# Mutating a nanobody against a thioredoxin-like fold protein

The target is a thioredoxin-like fold domain-containing protein from Arcobacteraceae.

Target sequence: MNDIKSNNNLKALLTNEYQVKIIDTMQNDVPSFLPFEGTVPAIFITNNDRFIGDSLKGYIPSNELMRYLIDIKKYLNENDKRTYYVF

Starting nanobody, numbered sequentially along the chain: EVQLVESGGGLVQAGGSLGLSCSASGLTYGPFSMGWYRQAPGKQREFVARITRFGYTNYADTVKGRFTISRDNAKNTVYLQMNSLKPEDTAVYYCSSTDLYNERYWGQGTLVTVSS

This is the structural model for those sequences.
Amino acid sequence: MNDIKSNNNLKALLTNEYQVKIIDTMQNDVPSFLPFEGTVPAIFITNNDRFIGDSLKGYIPSNELMRYLIDIKKYLNENDKRTYYVF
Amino acid sequence: EVQLVESGGGLVQAGGSLGLSCSASGLTYGPFSMGWYRQAPGKQREFVARITRFGYTNYADTVKGRFTISRDNAKNTVYLQMNSLKPEDTAVYYCSSTDLYNERYWGQGTLVTVSS
Repeated sequence: MNDIKSNNNLKALLTNEYQVKIIDTMQNDVPSFLPFEGTVPAIFITNNDRFIGDSLKGYIPSNELMRYLIDIKKYLNENDKRTYYVF
Repeated sequence: EVQLVESGGGLVQAGGSLGLSCSASGLTYGPFSMGWYRQAPGKQREFVARITRFGYTNYADTVKGRFTISRDNAKNTVYLQMNSLKPEDTAVYYCSSTDLYNERYWGQGTLVTVSS
């Protein structure tokens, strides 16, 4: 399910708060610090290059993903490097 | 100071139902993934079910369709509803949780006995 308004809000959150890296495993090496098991779609969040939180596999509605990203920020320092990996 | 406290274990007849719960406290960065493992006498501890903070679930094949995992994030509590219980489900059930950095913590275990 794709919520057009929630998708735009998700894009804004990612652009403003995260470094976004889109990984095509046919063209990129998988970073060794990510627990990627070959299943797509998959989303991983890192803080200062360390995998944190849950491995998010399969479809996730944009509004729920956005709430998750906001929630994990509560545990992190404002100046930490946050990266959103999508496979 | 991390504490995982299980409850709900006991004796139940085959075909019956039982609910387990586990409350987590003391995790500075969590809880994130929560779940259940079990260990039958003479066997290694095995995965039963897991639920992410987001609510996505995974089950061992041996329990799919019979067991349901859920969580209440406001209470830092995970639940395991066990239906259609079989004698082979007899085990000590352990609650598990990970923190933000994927360090894993364990509860003390609660015994579930399913009699034929």

All structures and effects on binding described here are computed predictions, and none has been measured.

## 1. Y101E/N102L

Predicted binding is greatly reduced by Y101E/N102L. In the parent's CDR3, Tyr101 lies against target Arg50 and Ile52, and Asn102 against target Phe51. Glutamate might seem a good partner for the arginine, but it gives up a broad aromatic surface, while leucine removes a polar amide. The variant has no reliable docked structure, so either loss could be responsible.

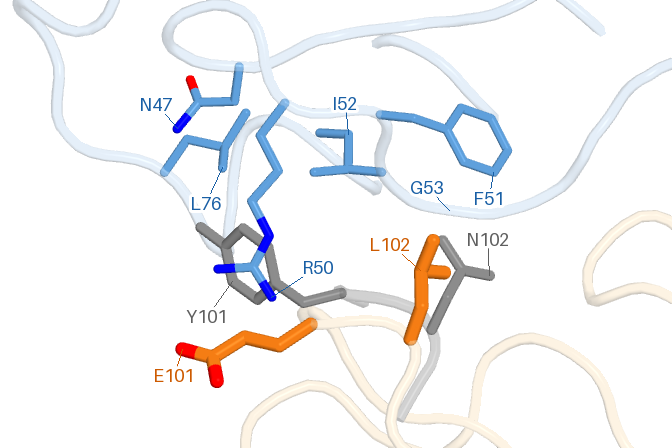
Y101E/N102L laid onto the parent's pose near target Arg50, Phe51 and Ile52, with old side chains gray, new ones orange and target residues blue. Only one of the repeated predictions is pictured each time, with dashes for its possible hydrogen bonds; the description keeps to bonds found in a majority of the models.

## 2. T28G/R53I/N102W

T28G/R53I/N102W scores far below the parent in predicted binding. The nanobody's Thr28 only grazes the target, but its Arg53, in CDR2, forms a salt bridge with target Asp71 and both hydrogen-bonds to and rests on target Tyr75. Isoleucine cannot supply those polar interactions, and tryptophan adds considerable bulk beside target Phe51. Both are plausible costs, though the variant's placement is too uncertain to check.

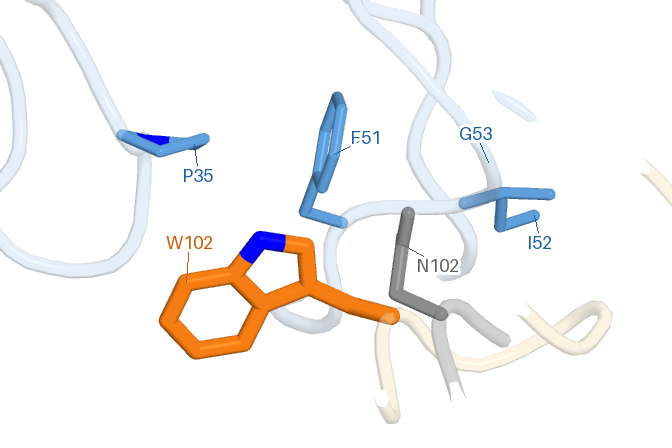
N102W beside target Phe51, Ile52 and Gly53.

## 3. T28D/S33R

This CDR1 pair, T28D/S33R, is predicted to be neutral and is not kept. Asp28 brushes target Tyr75 just as threonine does. Where Ser33 hardly reaches target Asp54, Arg33 forms a salt bridge with it and hydrogen-bonds to the backbone of target Gly53. The contacts alone do not explain the lack of gain; perhaps desolvating and ordering an arginine costs as much as the new bonds return.

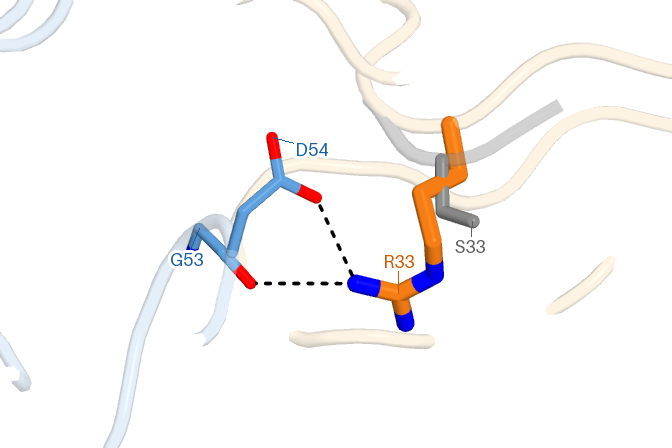
S33R with target Gly53 and Asp54.

## 4. Y29K/F32L/Y101I

Y29K/F32L/Y101I is a poorer predicted binder than the parent. Three nanobody aromatics go at once: Tyr29 at the edge of target Tyr75, Phe32 against target Gly53, Ile72 and Tyr75, and Tyr101 against target Arg50 and Ile52. Leucine and isoleucine remain hydrophobic but may cover those surfaces less well than flat rings. No dependable complex emerges to show which matters most.

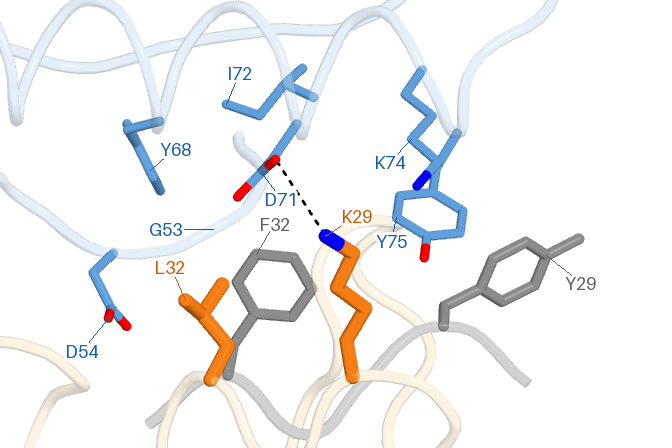
F32L and Y29K near target Gly53, Ile72 and Tyr75.

## 5. G30V/L100H

With G30V/L100H, predicted affinity is lower and the binding mode is unresolved. The parent's Leu100 sits on target Ile52 and shares a backbone hydrogen bond with target Gly53. A polar histidine probably suits that greasy spot less well. The nanobody's Gly30 makes little contact, but valine could also restrict the shape of CDR1.

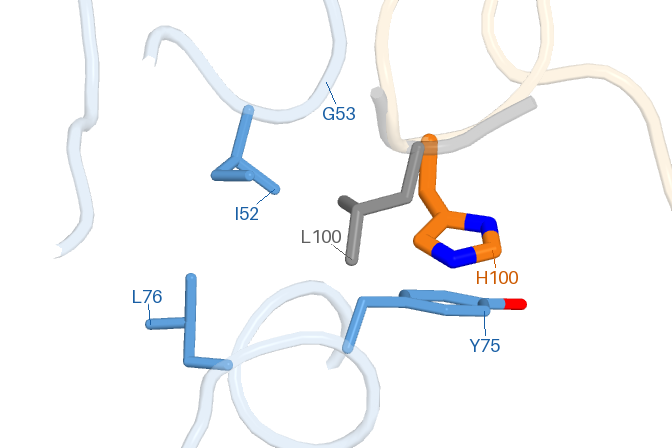
L100H among target Ile52, Gly53, Tyr75 and Leu76.

## 6. T28Y/S33F

The combination T28Y/S33F is predicted to be deleterious. Two small, polar nanobody residues, lightly touching target Tyr75 and Asp54 respectively, become large aromatics. Size alone is an unlikely explanation at position 33, since arginine fits there, but a nonpolar ring offers the aspartate no comparable pairing. Without a trustworthy pose, Tyr28 remains a suspect too.

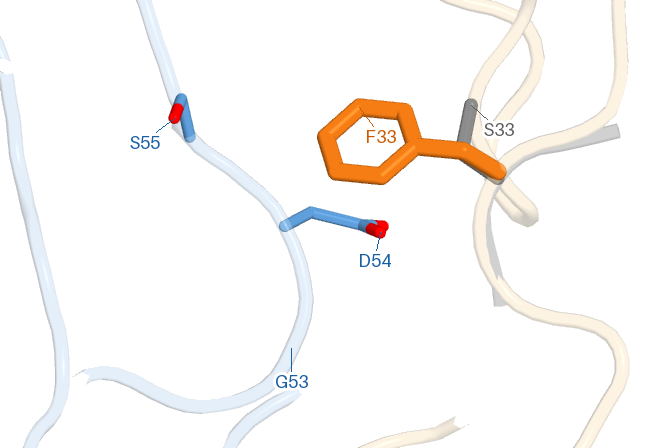
S33F near target Gly53, Asp54 and Ser55.

## 7. T28V/N102F

T28V/N102F brings a large drop in predicted affinity. Valine closely resembles the peripheral Thr28 in shape, so suspicion falls mainly on the nanobody's position 102. Swapping Asn102 for phenylalanine might promise stacking with target Phe51, yet no convincing complex forms. As with leucine and tryptophan, a hydrophobic replacement here accompanies a steep decline, although always alongside other mutations.

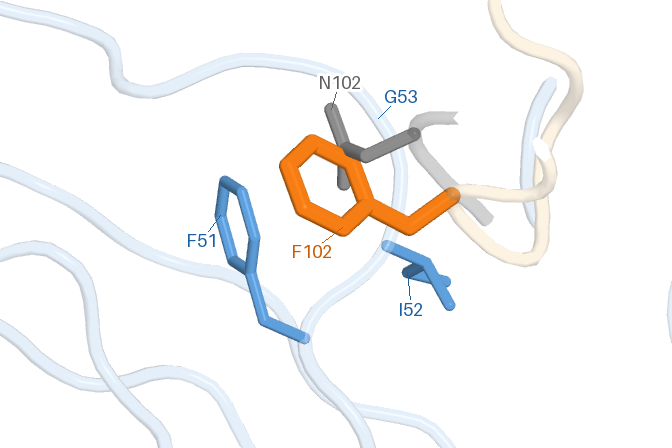
N102F next to target Phe51, Ile52 and Gly53.

## 8. T28S/T52I

Predicted binding is essentially unchanged by T28S/T52I, so the parent stays. Ser28 has no persistent target contact. Isoleucine at nanobody position 52 retains threonine's packing on target Asp54 and also reaches target Tyr68, while Asn102 gains a hydrogen bond to the target's Gly53 backbone. However, the nanobody's Arg53 loses its backbone hydrogen bond to target Asp54, and its Phe54 leaves target Ile60. Gains and losses appear to cancel.

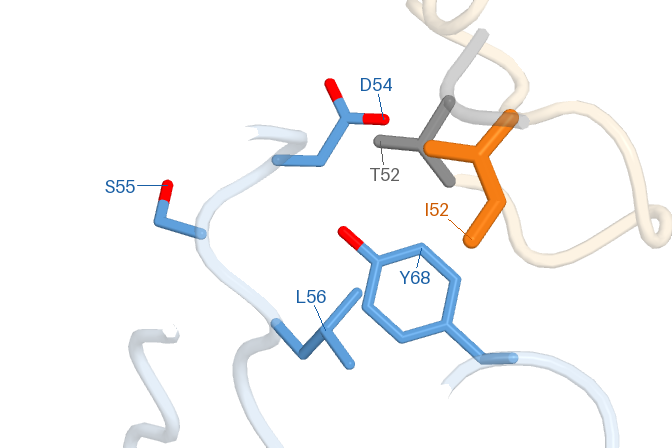
T52I with target Asp54, Leu56 and Tyr68.

## 9. T28E/G30N/N102D

T28E/G30N/N102D scores below the parent in predicted binding and cannot be docked with confidence. The nanobody's Thr28 and Gly30 only skim target Tyr75, while Asn102 touches target Phe51. Aspartate preserves asparagine's shape but replaces a hydrogen-bond donor with a negative charge, which may be unwelcome near the target's backbone carbonyls and Asp54. Losing the flexible glycine could contribute as well.

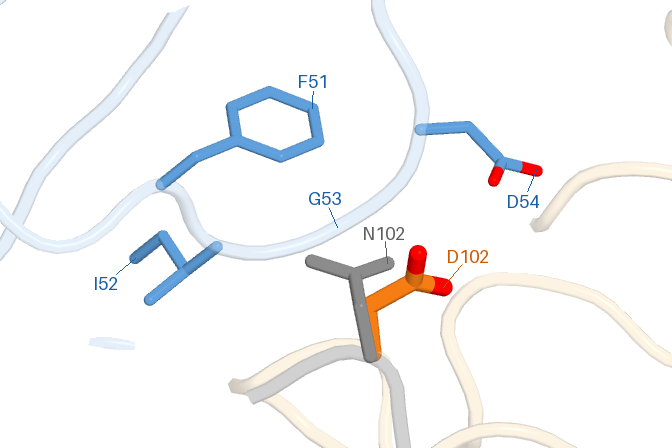
N102D near target Phe51, Gly53 and Asp54.

## 10. T28D/R53K

The predicted effect of T28D/R53K is neutral, and neither mutation is retained. The nanobody's Lys53 keeps the backbone hydrogen bond to target Asp54 and settles on target Tyr68, giving up arginine's interactions with Asp71 and Tyr75. Asp28 gains a backbone hydrogen bond to target Tyr75. Nearby, nanobody Phe32 trades Tyr75 for Asp54, and Phe54 and Tyr56 pick up target Leu56 and Lys57 respectively. The Asp71 salt bridge thus seems dispensable when other contacts compensate.

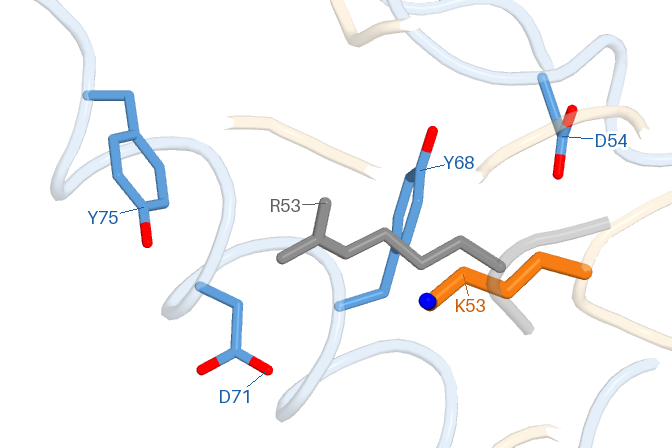
R53K among target Asp54, Tyr68, Asp71 and Tyr75.

## 11. F54Y/L100I/Y101E

For F54Y/L100I/Y101E, predicted binding is reduced. The parent's Phe54 nestles against target Ile60, Glu64 and Tyr68, where an added hydroxyl would need room and a partner. Isoleucine preserves the hydrophobic character of Leu100 beside target Ile52, whereas Glu101 again removes the ring lying on target Arg50 and Ile52. That is the most drastic chemical change, but the modelled complex is too uncertain to apportion blame.

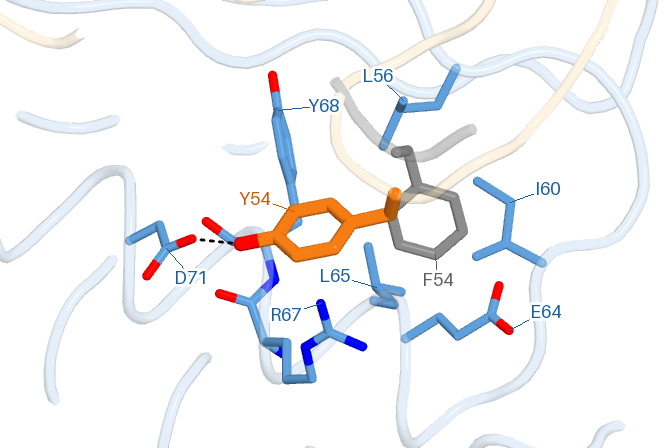
F54Y near target Ile60, Glu64 and Tyr68.

## 12. Y29R/E103R

Y29R/E103R lowers predicted affinity and leaves no well-defined pose. The nanobody's Tyr29 and Glu103 make only glancing contact, with target Tyr75 and Arg50 respectively. Even so, reversing the charge at 103 would replace attraction to Arg50 with repulsion, and Arg29 brings a charge to an aromatic neighbour. Light contact evidently does not guarantee that a position is free to change.

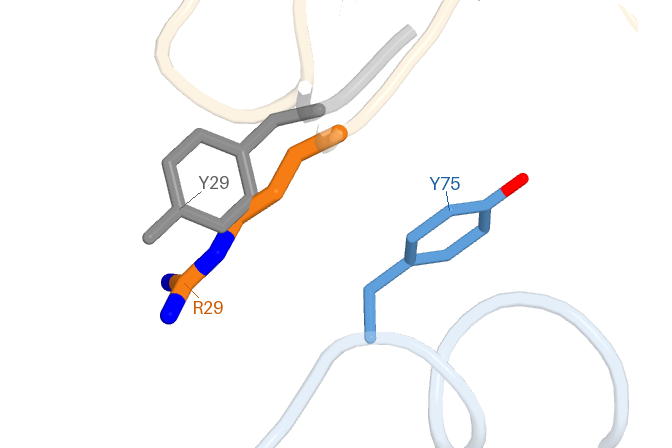
Y29R beside target Tyr75.

## 13. Y29L/F32L/Y101P

The Y29L/F32L/Y101P variant is a much poorer predicted binder. The nanobody loses the same rings as in variant 4: those near target Tyr75 and Ile72, and the one on target Arg50 and Ile52. Proline also removes a backbone NH and constrains CDR3 right beside Leu100's hydrogen bond to target Gly53. This could explain the larger fall, though there is no credible pose to confirm it.

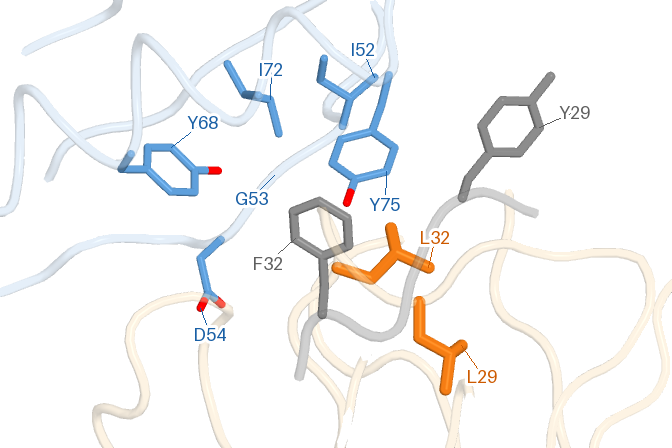
F32L and Y29L near target Gly53, Ile72 and Tyr75.

## 14. R53D/L100A/Y101R

Predicted affinity is lower for R53D/L100A/Y101R, whose position on the target is unclear. Each mutation has a plausible cost. Aspartate at nanobody position 53 would face its own charge in target Asp71, Ala100 offers target Ile52 far less surface than leucine, and Arg101 puts a positive charge where tyrosine rests on target Arg50.

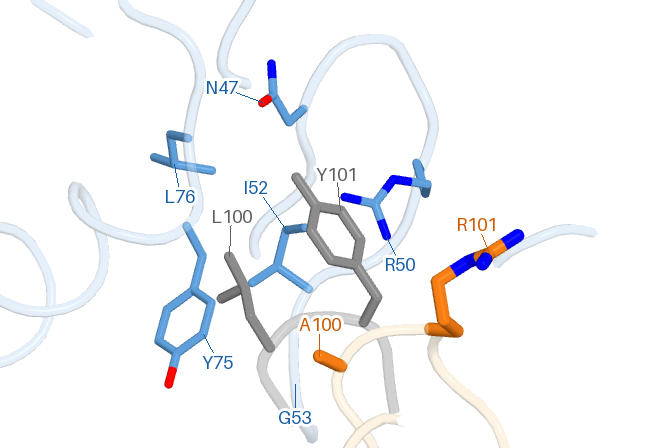
L100A and Y101R near target Arg50, Ile52 and Gly53.

## 15. P31I/L100I

P31I/L100I is predicted to be beneficial and becomes the new parent. Ile100 keeps leucine's contact with target Ile52 and the backbone hydrogen bond to Gly53, and now also reaches target Ile72, Tyr75 and Leu76. Its branching seems to suit this hydrophobic patch. Nanobody Phe32, Phe54 and Tyr56 gain packing on target Asp54, Leu56 and Lys57 respectively, although Arg53 lets go of target Asp71 and Tyr75.

Neither proline nor isoleucine at position 31 touches the target consistently, but the swap could reshape CDR1, so credit cannot go to L100I alone. L100I also appears in variant 11, where its companions may have masked any benefit.

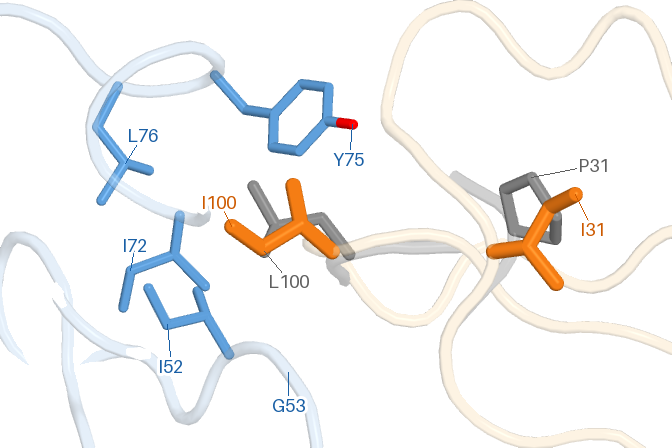
L100I and P31I with target Ile52, Gly53, Ile72, Tyr75 and Leu76.

## 16. Y29H/F32Y

Against the new parent, Y29H/F32Y has reduced predicted binding. His29 grazes target Tyr75 much as tyrosine does, so the visible difference is at nanobody position 32. Phenylalanine there spans target Gly53, Asp54, Tyr68, Ile72 and Tyr75, while tyrosine loses Ile72 and Tyr75. The hydroxyl probably keeps the ring from seating against the hydrophobic face of the target's helix.

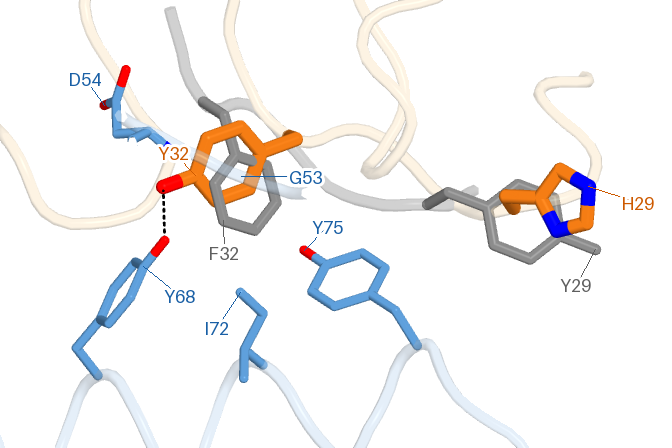
F32Y and Y29H near target Gly53, Asp54, Tyr68, Ile72 and Tyr75.

## 17. Y29W/F32I

Y29W/F32I also scores below the parent in predicted binding. Despite its size, Trp29 still only brushes target Tyr75. Ile32 holds on to target Gly53 and Asp54 but falls short of Tyr68, Ile72 and Tyr75. The nanobody's Arg53 regains the Asp71 salt bridge while losing its backbone bond to Asp54; Ile100 loses target Leu76, and Asn102 its hydrogen bond to the target's Phe51 backbone. Position 32 seems to need phenylalanine's reach as well as its hydrophobicity.

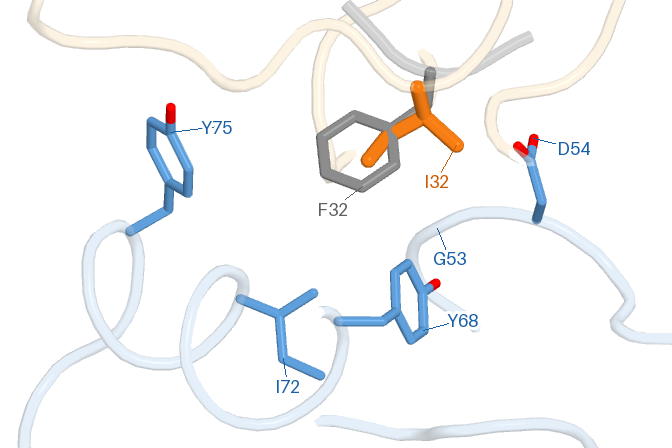
F32I with target Gly53, Asp54, Tyr68, Ile72 and Tyr75.

## 18. R53V/Y56R/N102W

R53V/Y56R/N102W is predicted to be strongly deleterious, with no reliable binding mode. In this parent, Arg53 lies along target Asp54 and Tyr68, Tyr56 rests on target Lys57, and Asn102 hydrogen-bonds to the target's Phe51 backbone. Valine shortens the first side chain, arginine sets like charges together at the second, and tryptophan replaces the small amide with a bulky ring. Any of these could hurt.

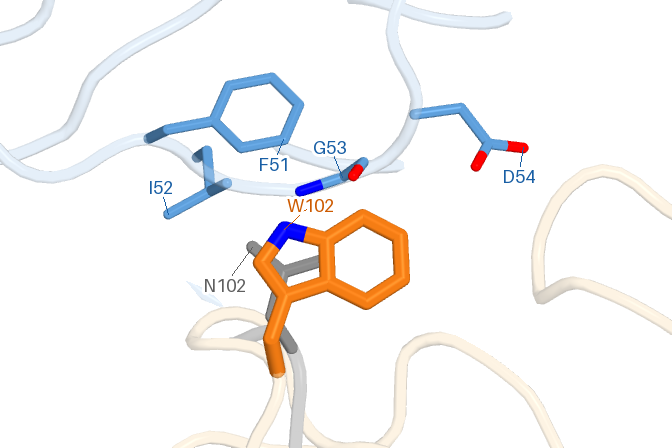
N102W near target Phe51, Ile52, Gly53 and Asp54.

## 19. Y29M/F54H/N102R

Predicted binding is greatly improved by Y29M/F54H/N102R, and all three mutations are kept. The nanobody's flexible Met29 settles onto target Tyr75, which tyrosine only skims. His54 gives up phenylalanine's contacts with target Glu64 and Tyr68, but stays on Leu56 and Ile60 and adds a hydrogen bond to the Lys57 backbone. Arg102 lies across target Phe51 and Ile52, hydrogen-bonding to the backbone of Gly53 where asparagine bonds to that of Phe51.

The nanobody's Arg53 also recovers its salt bridge with target Asp71, while Tyr101 loses a hydrogen bond to the target's Tyr75 backbone. Histidine and arginine plausibly suit these target loops because each combines packing with a polar group that can reach exposed backbone. The individual contributions cannot be separated.

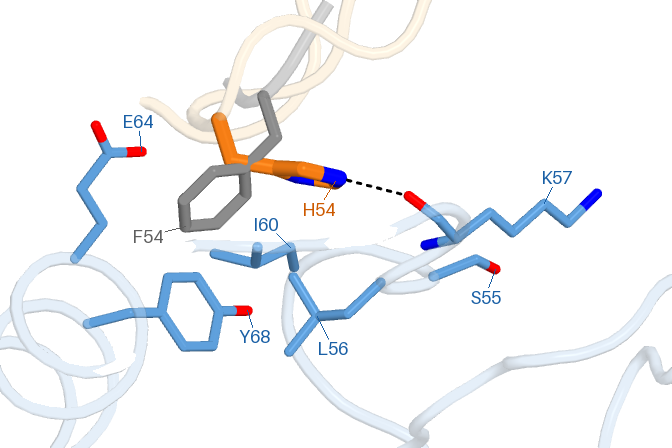
F54H with target Leu56, Lys57, Ile60, Glu64 and Tyr68.

## What this target wants from a binder

The best design is variant 19, carrying Y29M/P31I/F54H/L100I/N102R. Its predicted binding is far better than that of the starting nanobody, although confidence in the modelled interface is only moderate.

Final sequence: EVQLVESGGGLVQAGGSLGLSCSASGLTMGIFSMGWYRQAPGKQREFVARITRHGYTNYADTVKGRFTISRDNAKNTVYLQMNSLKPEDTAVYYCSSTDIYRERYWGQGTLVTVSS

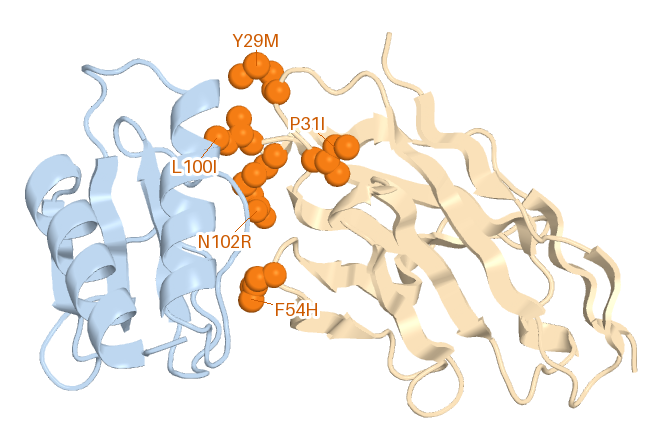
The final complex, with the target pale blue, the nanobody pale orange and side chains that differ from the start as orange spheres.

The predictions favor a hydrophobic core made of nanobody Phe32 and Ile100, bridging the target's loop around Ile52 and Gly53 to its helix around Ile72 and Tyr75, with Met29 covering Tyr75 at the edge. Along that loop, CDR3 does best with an aromatic Tyr101 on target Arg50 and Ile52, a long hydrogen-bond donor such as Arg102 by Phe51 and Gly53, and an acidic Glu103, which forms a salt bridge with Arg50 in the final design.

In CDR2, they favor a long, basic side chain at 53 near target Tyr68 and Asp71, a hydrogen-bonding ring such as His54 by target Leu56, Lys57 and Ile60, and Tyr56 on target Lys57. Nanobody positions 28, 33 and 52 tolerate some substitutions, without a predicted gain.

Because every variant combines mutations, the warnings are inferences. The predictions argue against replacing Phe32 or Tyr101, putting a small or polar residue at 100, using hydrophobic or acidic residues at 53 or 102, and placing positive charges opposite target Arg50 or Lys57. Overall, they favor close packing supported by hydrogen bonds to the target's backbone, while an extra salt bridge is no guarantee of improvement.